# Editing a minibinder against a DUF2730 family protein

The target is a DUF2730 family protein from Hyphomicrobiales.

Target sequence: MDPQFFKDWGGIIATFISIGSVIYAWLTAGSRANTEALGKLTGRIDEMEAGLLEMKAEIKHLPDEKALTQLKLELAEMRGVFGRMEENISSMSRTVHRVEEYLLKKGTN

Starting binder sequence: LKKLIRQMKRARDGFQEVQDILENLYAQVKAAPAGPDAELAASLLDALKENIADAKQNKKTLASDVKSLEKHL

Here is the predicted structure of the unmutated complex.
């Protein structure tokens, strides 16, 4: 084969490989950022749950029984709400993974 | 009390970040050519739409709960 012919085809192939590598890097970088953001949100919810437990321990020191009872009711309602938020985050994480796999498949096909 | 409120505000902002992620992914799936995976794409768009609604609602719920707790300050 003529070396000149190989050089021409090699340049074209290298260009396509380079473009594909950049696209792949962008897709995978975006996936890591999405995973990190969901992980941070989960951590924030866990911190809220820990804060709720601290509040339950501290409210027994309140001098006003009415204020104590009202605050306890509000905190109990929030515990249920936080649990639902964690379930929603799990659903979001699964959907993000499915979408990222779908988009990566499209990019490789 | 103030500590819990601060943590709830951080979580509210976290749901905004996730809402932005989900909306970006929704746009990407919608812009992609349909091809042989049209049923899968439609399913993903439905799941994303539901997740976006959940993120918006959780953001609103946290804002409301923050206001409620601030009345005790």
């Amino acid at each position: 084969m003529d070396p000149q012919f190989f050089k021409d085809w090699g340049g074209i192939i290298a260009t396509f490989i380079s473009i594909g590598s950049v696209i792949y890097a962008w897709l995978t970088a975006g996936s890591r950022a999405n995973t990190e953001a969901l992980g941070k949100l989960t951590g924030r919810i866990d911190e809220m749950e820990a804060g709720l437990l601290e509040m339950k321990a501290e409210i027994k020191h309140l001098p006003d029984e009415k204020a104590l009872t009202q605050l306890k009711l509000e905190l109990a309602e929030m515990r249920g709400v936080f649990g639902r938020m964690e379930e929603n985050i799990s659903s979001m994480s699964r959907t993000v993974h499915r979408v990222e796999e779908y988009l990566l498949k499209k990019g490789t096909n | 009390l103030k500590k819990l409120i601060r943590q709830m505000k951080r979580a509210r902002d976290g749901f905004q970040e996730v809402q932005d992620i989900l909306e970006n992914l929704y746009a990407q799936v919608k812009a992609a050519p349909a091809g042989p995976d049209a049923e899968l794409a439609a399913s993903l768009l439905d799941a994303l739409k539901e997740n976006i609604a959940d993120a918006k609602q959780n953001k609103k719920t946290l804002a409301s709960d923050v206001k409620s707790l601030e009345k005790h300050l």

All structures and changes in binding described here are computed predictions, not measurements.

## 1. Leu40Ile

The first variant replaces Leu40, which lies in the binder's second helix and rests against the target's Tyr102, with isoleucine. Predicted binding is essentially unchanged, so the starting design remains the reference, the best design so far. Ile40 meets the same ring, suggesting that either hydrophobic shape serves.

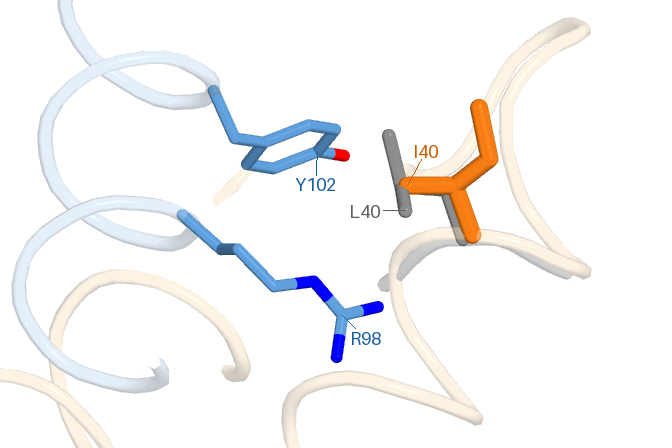
Leu40Ile near target Arg98 and Tyr102, with the old side chain gray, the new one orange and target residues blue. The close-ups each come from a single predicted structure, whose polar contacts are dashed; the text goes by what most predictions agree on, which may be fewer bonds.

## 2. Asp37Ile

Asp37, in the loop between the binder's helices, also touches target Tyr102. Changing it to isoleucine is predicted to weaken binding greatly. No reliable bound arrangement emerges, and the edit is dropped. A polar residue may suit this loop, which lies near target Lys105 and Lys106, better than a branched hydrocarbon.

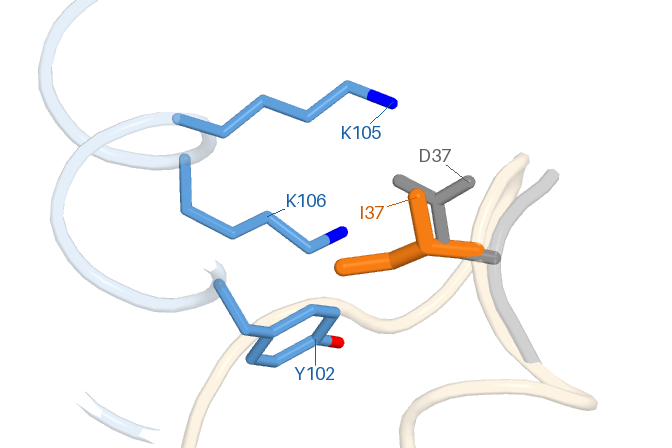
Asp37Ile laid onto the reference pose, with target Tyr102, Lys105 and Lys106.

## 3. Gln7His, Asp65Asn and Leu69Asn

Gln7, in the binder's first helix, contacts target Glu47, while Asp65 and Leu69, in the second, lie against target Met78. Editing all three gives a predicted loss, and the reference stands. His7 adds target Met48, but Asn65 has no persistent partner, Asn69 only grazes Met78, and binder Leu1 slips off target Met55. Poorer cover of the methionines is a plausible cause, though no single edit can be blamed.

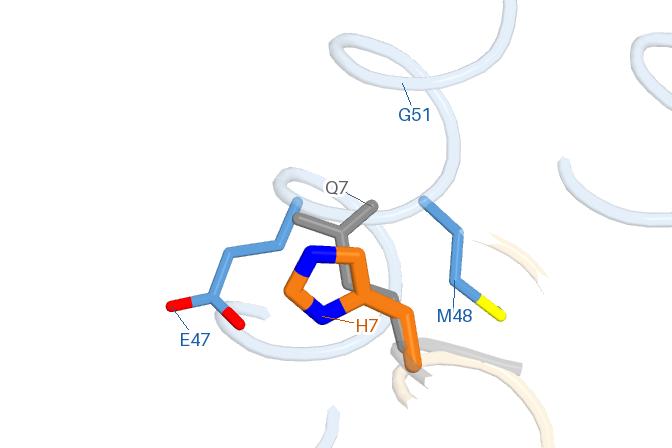
Gln7His with target Glu47, Met48 and Gly51.

## 4. Asp54Gln

Binder Asp54 sits in the second helix against target Asn88. Glutamine here makes little predicted difference and is not kept. It retains the Asn88 contact, so the negative charge appears dispensable.

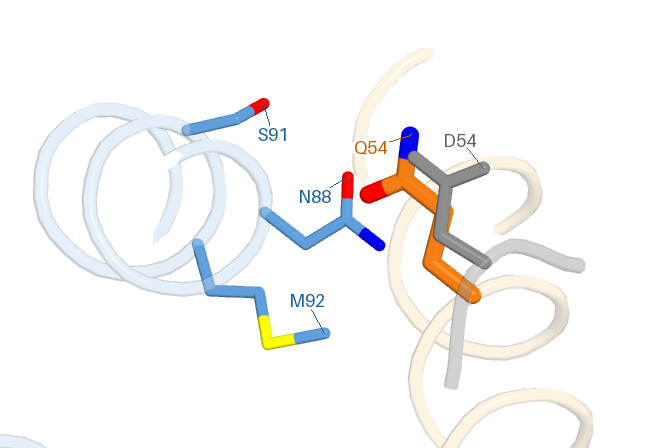
Asp54Gln with target Asn88, Ser91 and Met92.

## 5. Ala11Gly

Ala11, in the binder's first helix, presses on target Met48. Reducing it to glycine is predicted to strengthen binding, and this variant becomes the reference. Gly11 only brushes target Leu41, Arg44 and Met48, but binder Leu4 now reaches target Leu52. Glycine usually destabilizes a helix, yet removing the methyl group may let this one settle more snugly against the target.

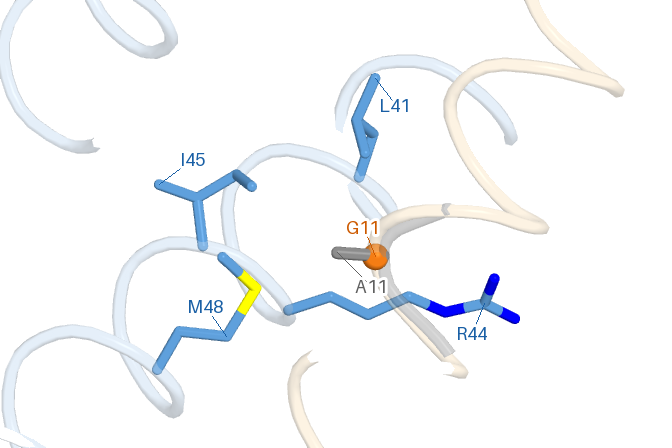
Ala11Gly with target Leu41, Arg44, Ile45 and Met48.

## 6. Ser68Arg

Near the end of the binder's second helix, Ser68 hydrogen-bonds to target Glu74. With arginine in its place, predicted binding holds level and the reference stays. Arg68 forms a salt bridge with target Glu77 instead, while binder Met8 loses target Met78. The exchanges may roughly cancel.

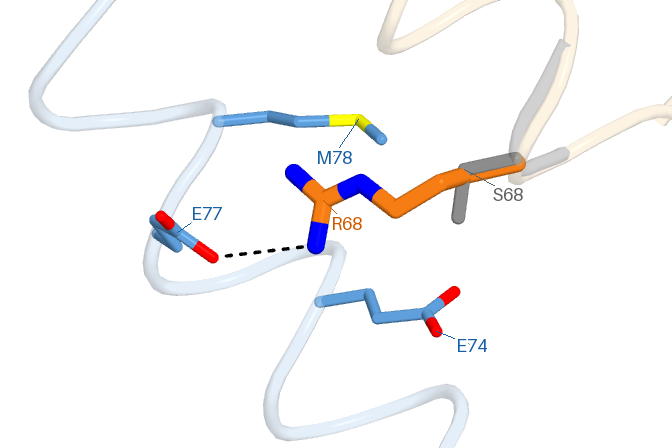
Ser68Arg with target Glu74, Glu77 and Met78.

## 7. Leu48Ile

The binder's Leu48, in the second helix, nestles against target Thr95 and Val99. Isoleucine brings no clear predicted gain or loss and is set aside. It keeps Val99 but gives up Thr95, so hydrophobic character may matter more here than exact shape.

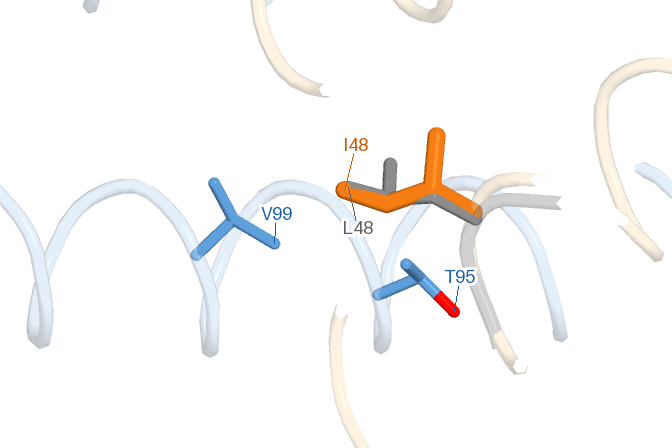
Leu48Ile with target Thr95 and Val99.

## 8. Ile21Val

This edit shortens Ile21, a first-helix residue touching target Asn34. Predicted binding barely moves, and the reference is retained. Val21 still reaches Asn34, and binder Val18 picks up target Ala37. The extra carbon of isoleucine apparently contributes little.

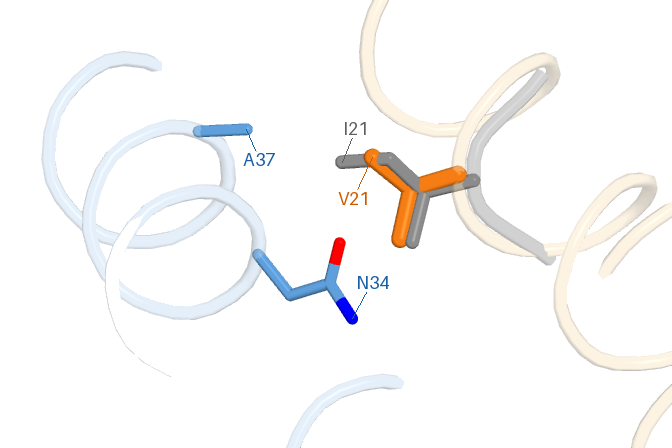
Ile21Val with target Asn34 and Ala37.

## 9. Leu1Met

At the binder's amino terminus, Leu1 leans on target Met55. Methionine yields a predicted gain and is carried into the new reference. Met1 contacts both Met55 and target Leu71, probably because its longer, flexible side chain can span the two hydrophobic residues.

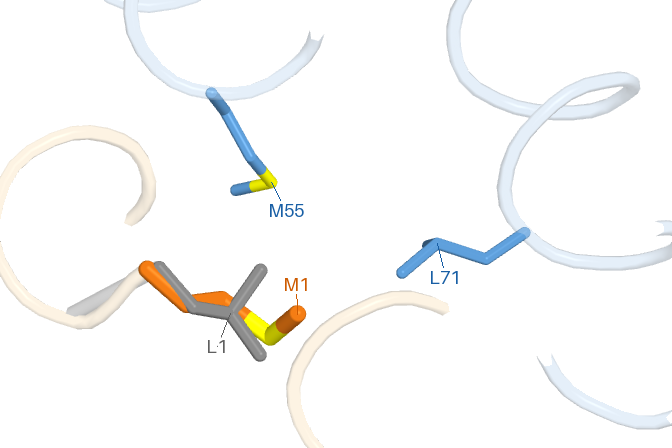
Leu1Met with target Met55 and Leu71.

## 10. Leu4Ile, Asp37Thr and Leu69Tyr

Binder Leu4 fits against target Met48, Leu52 and Met55, and Leu69 against Met78. In the current reference, loop residue Asp37 touches target Tyr102 and forms a salt bridge with Lys106. The three edits together bring a large predicted loss and are discarded. The complex cannot be placed with confidence. Removing Asp37's charge is a suspect, as in variant 2, but either reshaped leucine site could contribute.

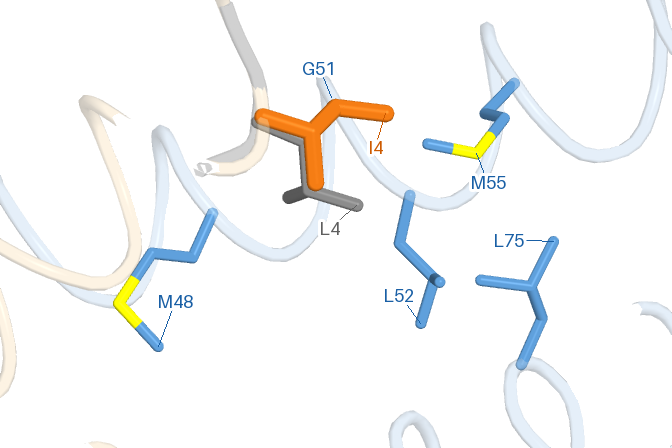
Leu4Ile laid onto the reference pose, with target Met48, Gly51, Leu52, Met55 and Leu75.

## 11. Ala47Ser

Ala47, in the binder's second helix, skims target Thr95 and Arg98. Serine is predicted to bind about equally well and is not adopted. It sits more fully against Thr95, but its hydroxyl finds no hydrogen bond to the target, which may explain the lack of benefit.

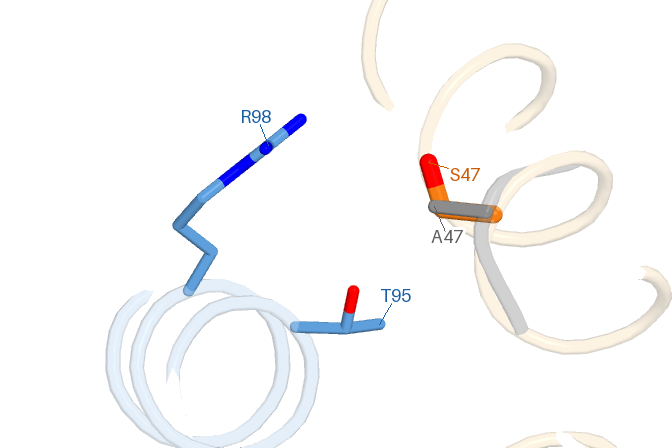
Ala47Ser with target Thr95 and Arg98.

## 12. Leu48Asn, Asp54Leu and Ser68Arg

These edits all fall in the binder's second helix, where Leu48 contacts target Thr95 and Val99, Asp54 contacts Asn88, and Ser68 bonds to Glu74. The variant is predicted to weaken binding sharply, so the reference stands. No dependable binding geometry is found. Since Ser68Arg alone was neutral, suspicion falls on a polar asparagine facing Val99 or on leucine at 54, but the two cannot be separated.

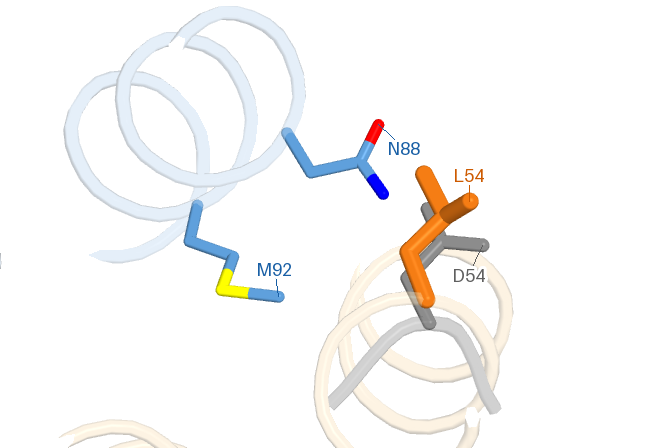
Asp54Leu laid onto the reference pose, with target Asn88 and Met92.

## 13. Met1Ile

The binder's Met1, spanning target Met55 and Leu71, becomes isoleucine. The result is a predicted loss, and methionine stays. Like the original leucine, Ile1 reaches only Met55, supporting the idea that this position rewards length.

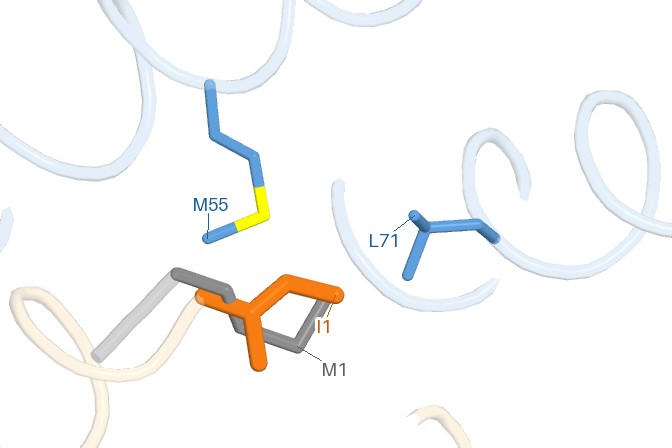
Met1Ile with target Met55 and Leu71.

## 14. Arg10Tyr

Arg10, in the binder's first helix, forms a salt bridge with target Glu47. It also meets the like-charged target Arg44, through packing and a backbone hydrogen bond. Tyrosine leaves predicted binding much the same and is not kept. Tyr10 retains only the packing on Arg44, so relief from repulsion may offset the lost polar bonds.

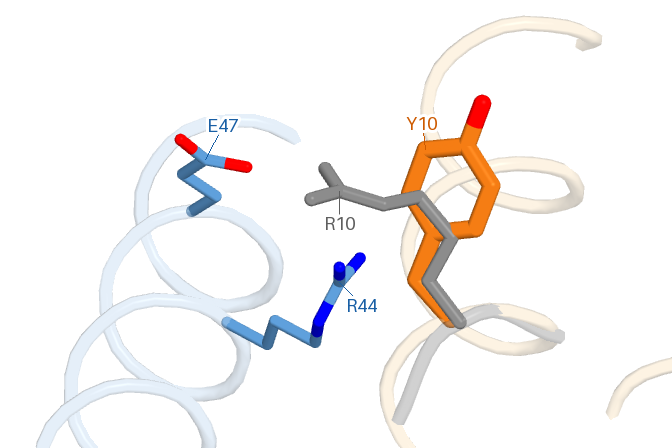
Arg10Tyr with target Arg44 and Glu47.

## 15. Asp46Glu, Asp54Thr and Ser68Arg

In the binder's second helix, Asp46 has no lasting target contact, Asp54 touches target Asn88, and Ser68 bonds to target Glu74. This combination is predicted to strengthen binding, and all three edits enter the reference. Glu46 remains unengaged, Thr54 adds target Met92, and Arg68 pairs with target Glu77. Binder Met8 loses target Met78, and binder Asn51 loses its hydrogen bond to target Ser91. Threonine's methyl group could suit Met92, but the gain belongs to the set as a whole.

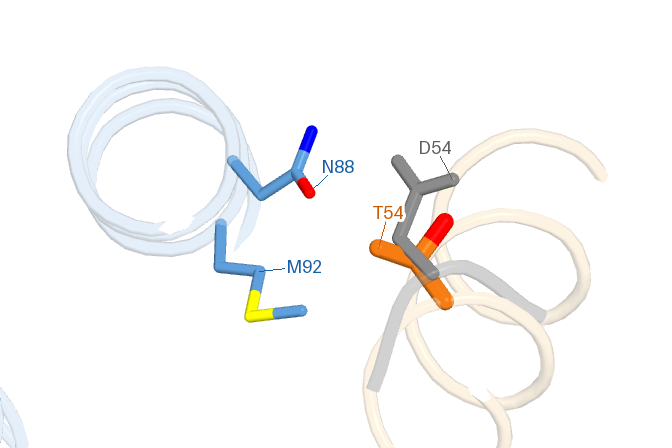
Asp54Thr with target Asn88 and Met92.

## 16. Asp65Phe

Binder Asp65 lies against target Met78, beside a hydrophobic patch. Phenylalanine here is predicted to weaken binding and is rejected. The ring contacts target Met78, Val81 and Phe82, but binder Met1 loses target Leu71, and binder Gln7 loses a hydrogen bond to the backbone of target Glu47. The added bulk may nudge this end of the binder out of place.

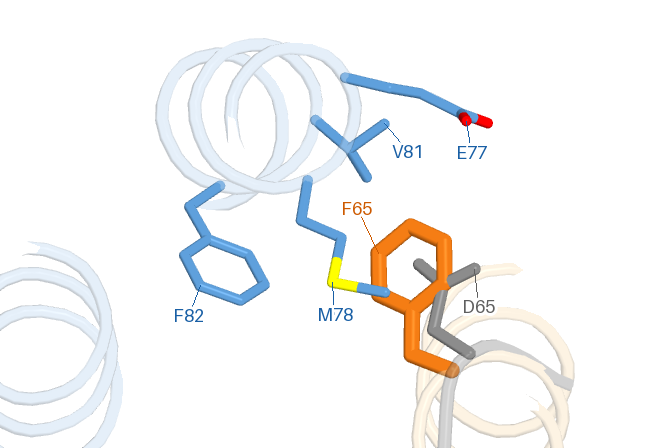
Asp65Phe with target Glu77, Met78, Val81 and Phe82.

## 17. Gly35Asp

Gly35, in the binder's loop, makes only glancing contact with target Lys106. Aspartate has no appreciable predicted effect, and glycine stays. Asp35 forms a salt bridge with Lys106, but binder Ala34 loses its backbone hydrogen bond to that lysine, and binder Asn51 no longer packs against target Thr95. The new bridge seems merely to replace other interactions.

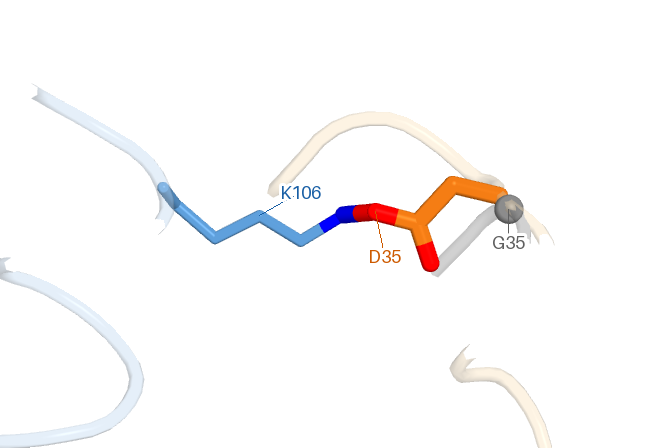
Gly35Asp with target Lys106.

## 18. Ala41Lys

Early in the binder's second helix, Ala41 lightly touches target Tyr102. Lysine is neutral in the prediction, leaving the reference in place. It too only brushes the ring, and probably points mostly toward solvent. Elsewhere, binder Val29 gains target Val99 while binder Asn51 loses packing against target Thr95.

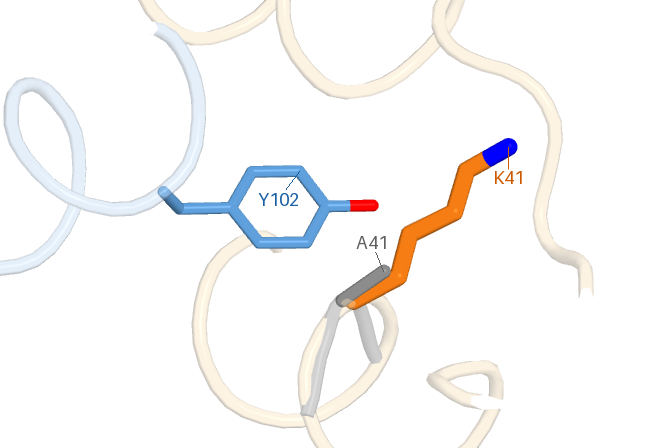
Ala41Lys with target Tyr102.

## 19. Asn51Pro

Midway along the binder's second helix, Asn51 contacts target Met92 and Thr95 and hydrogen-bonds to the latter. Proline causes a large predicted loss and is not retained. The variant has no well-defined bound position. Proline cannot donate that hydrogen bond and tends to kink helices, so it probably disturbs both the contact and the scaffold.

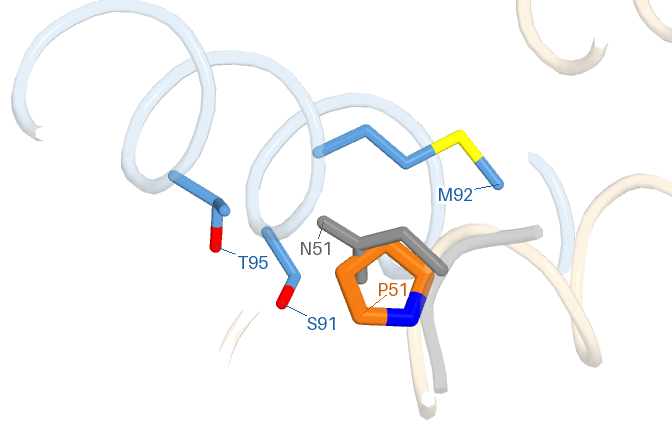
Asn51Pro laid onto the reference pose, with target Ser91, Met92 and Thr95.

## What the predictions favor

The best design is variant 15, carrying Leu1Met, Ala11Gly, Asp46Glu, Asp54Thr and Ser68Arg. It is predicted to bind far more strongly than the starting design, with a confidently modelled interface.

Final binder sequence: MKKLIRQMKRGRDGFQEVQDILENLYAQVKAAPAGPDAELAASLLEALKENIATAKQNKKTLASDVKRLEKHL

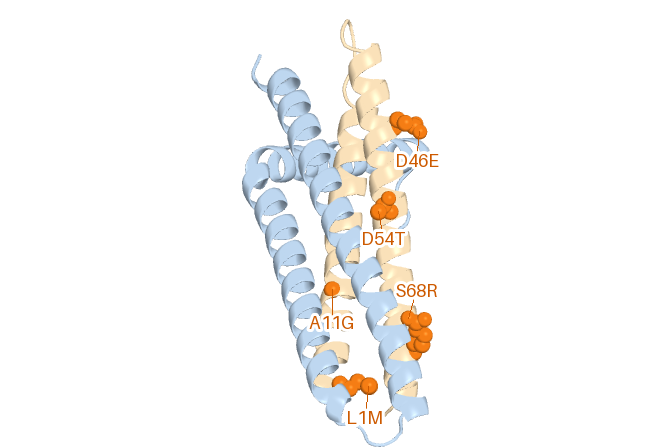
The final complex, with the target pale blue, the binder pale orange and side chains that differ from the start as orange spheres.

The predictions favor hydrophobic side chains along the target's helices. Binder Leu4 and Met8 cover target Met48; Phe15 meets Leu41, Ile45, Met85 and Ile89; Leu25, Leu44 and Leu48 surround Val99; and Leu62 and Leu69 cover Met85 and Met78, respectively. Several of these were never edited, so their importance is inferred from contacts.

The clearest predicted preferences are a long, flexible methionine at binder position 1, reaching target Met55 and Leu71, and glycine over alanine at 11. The models also favor keeping Asp37 near target Lys105 and Lys106, and Asn51 bonded to target Thr95. Thr54 and Arg68 are supported only in combination with Glu46. Binder positions 21, 40, 47 and 48 tolerate conservative edits.

The predictions argue against isoleucine at 1 or 37, proline at 51 and phenylalanine at 65. An extra salt bridge or broader packing is not enough in itself, since these can come at the cost of contacts elsewhere.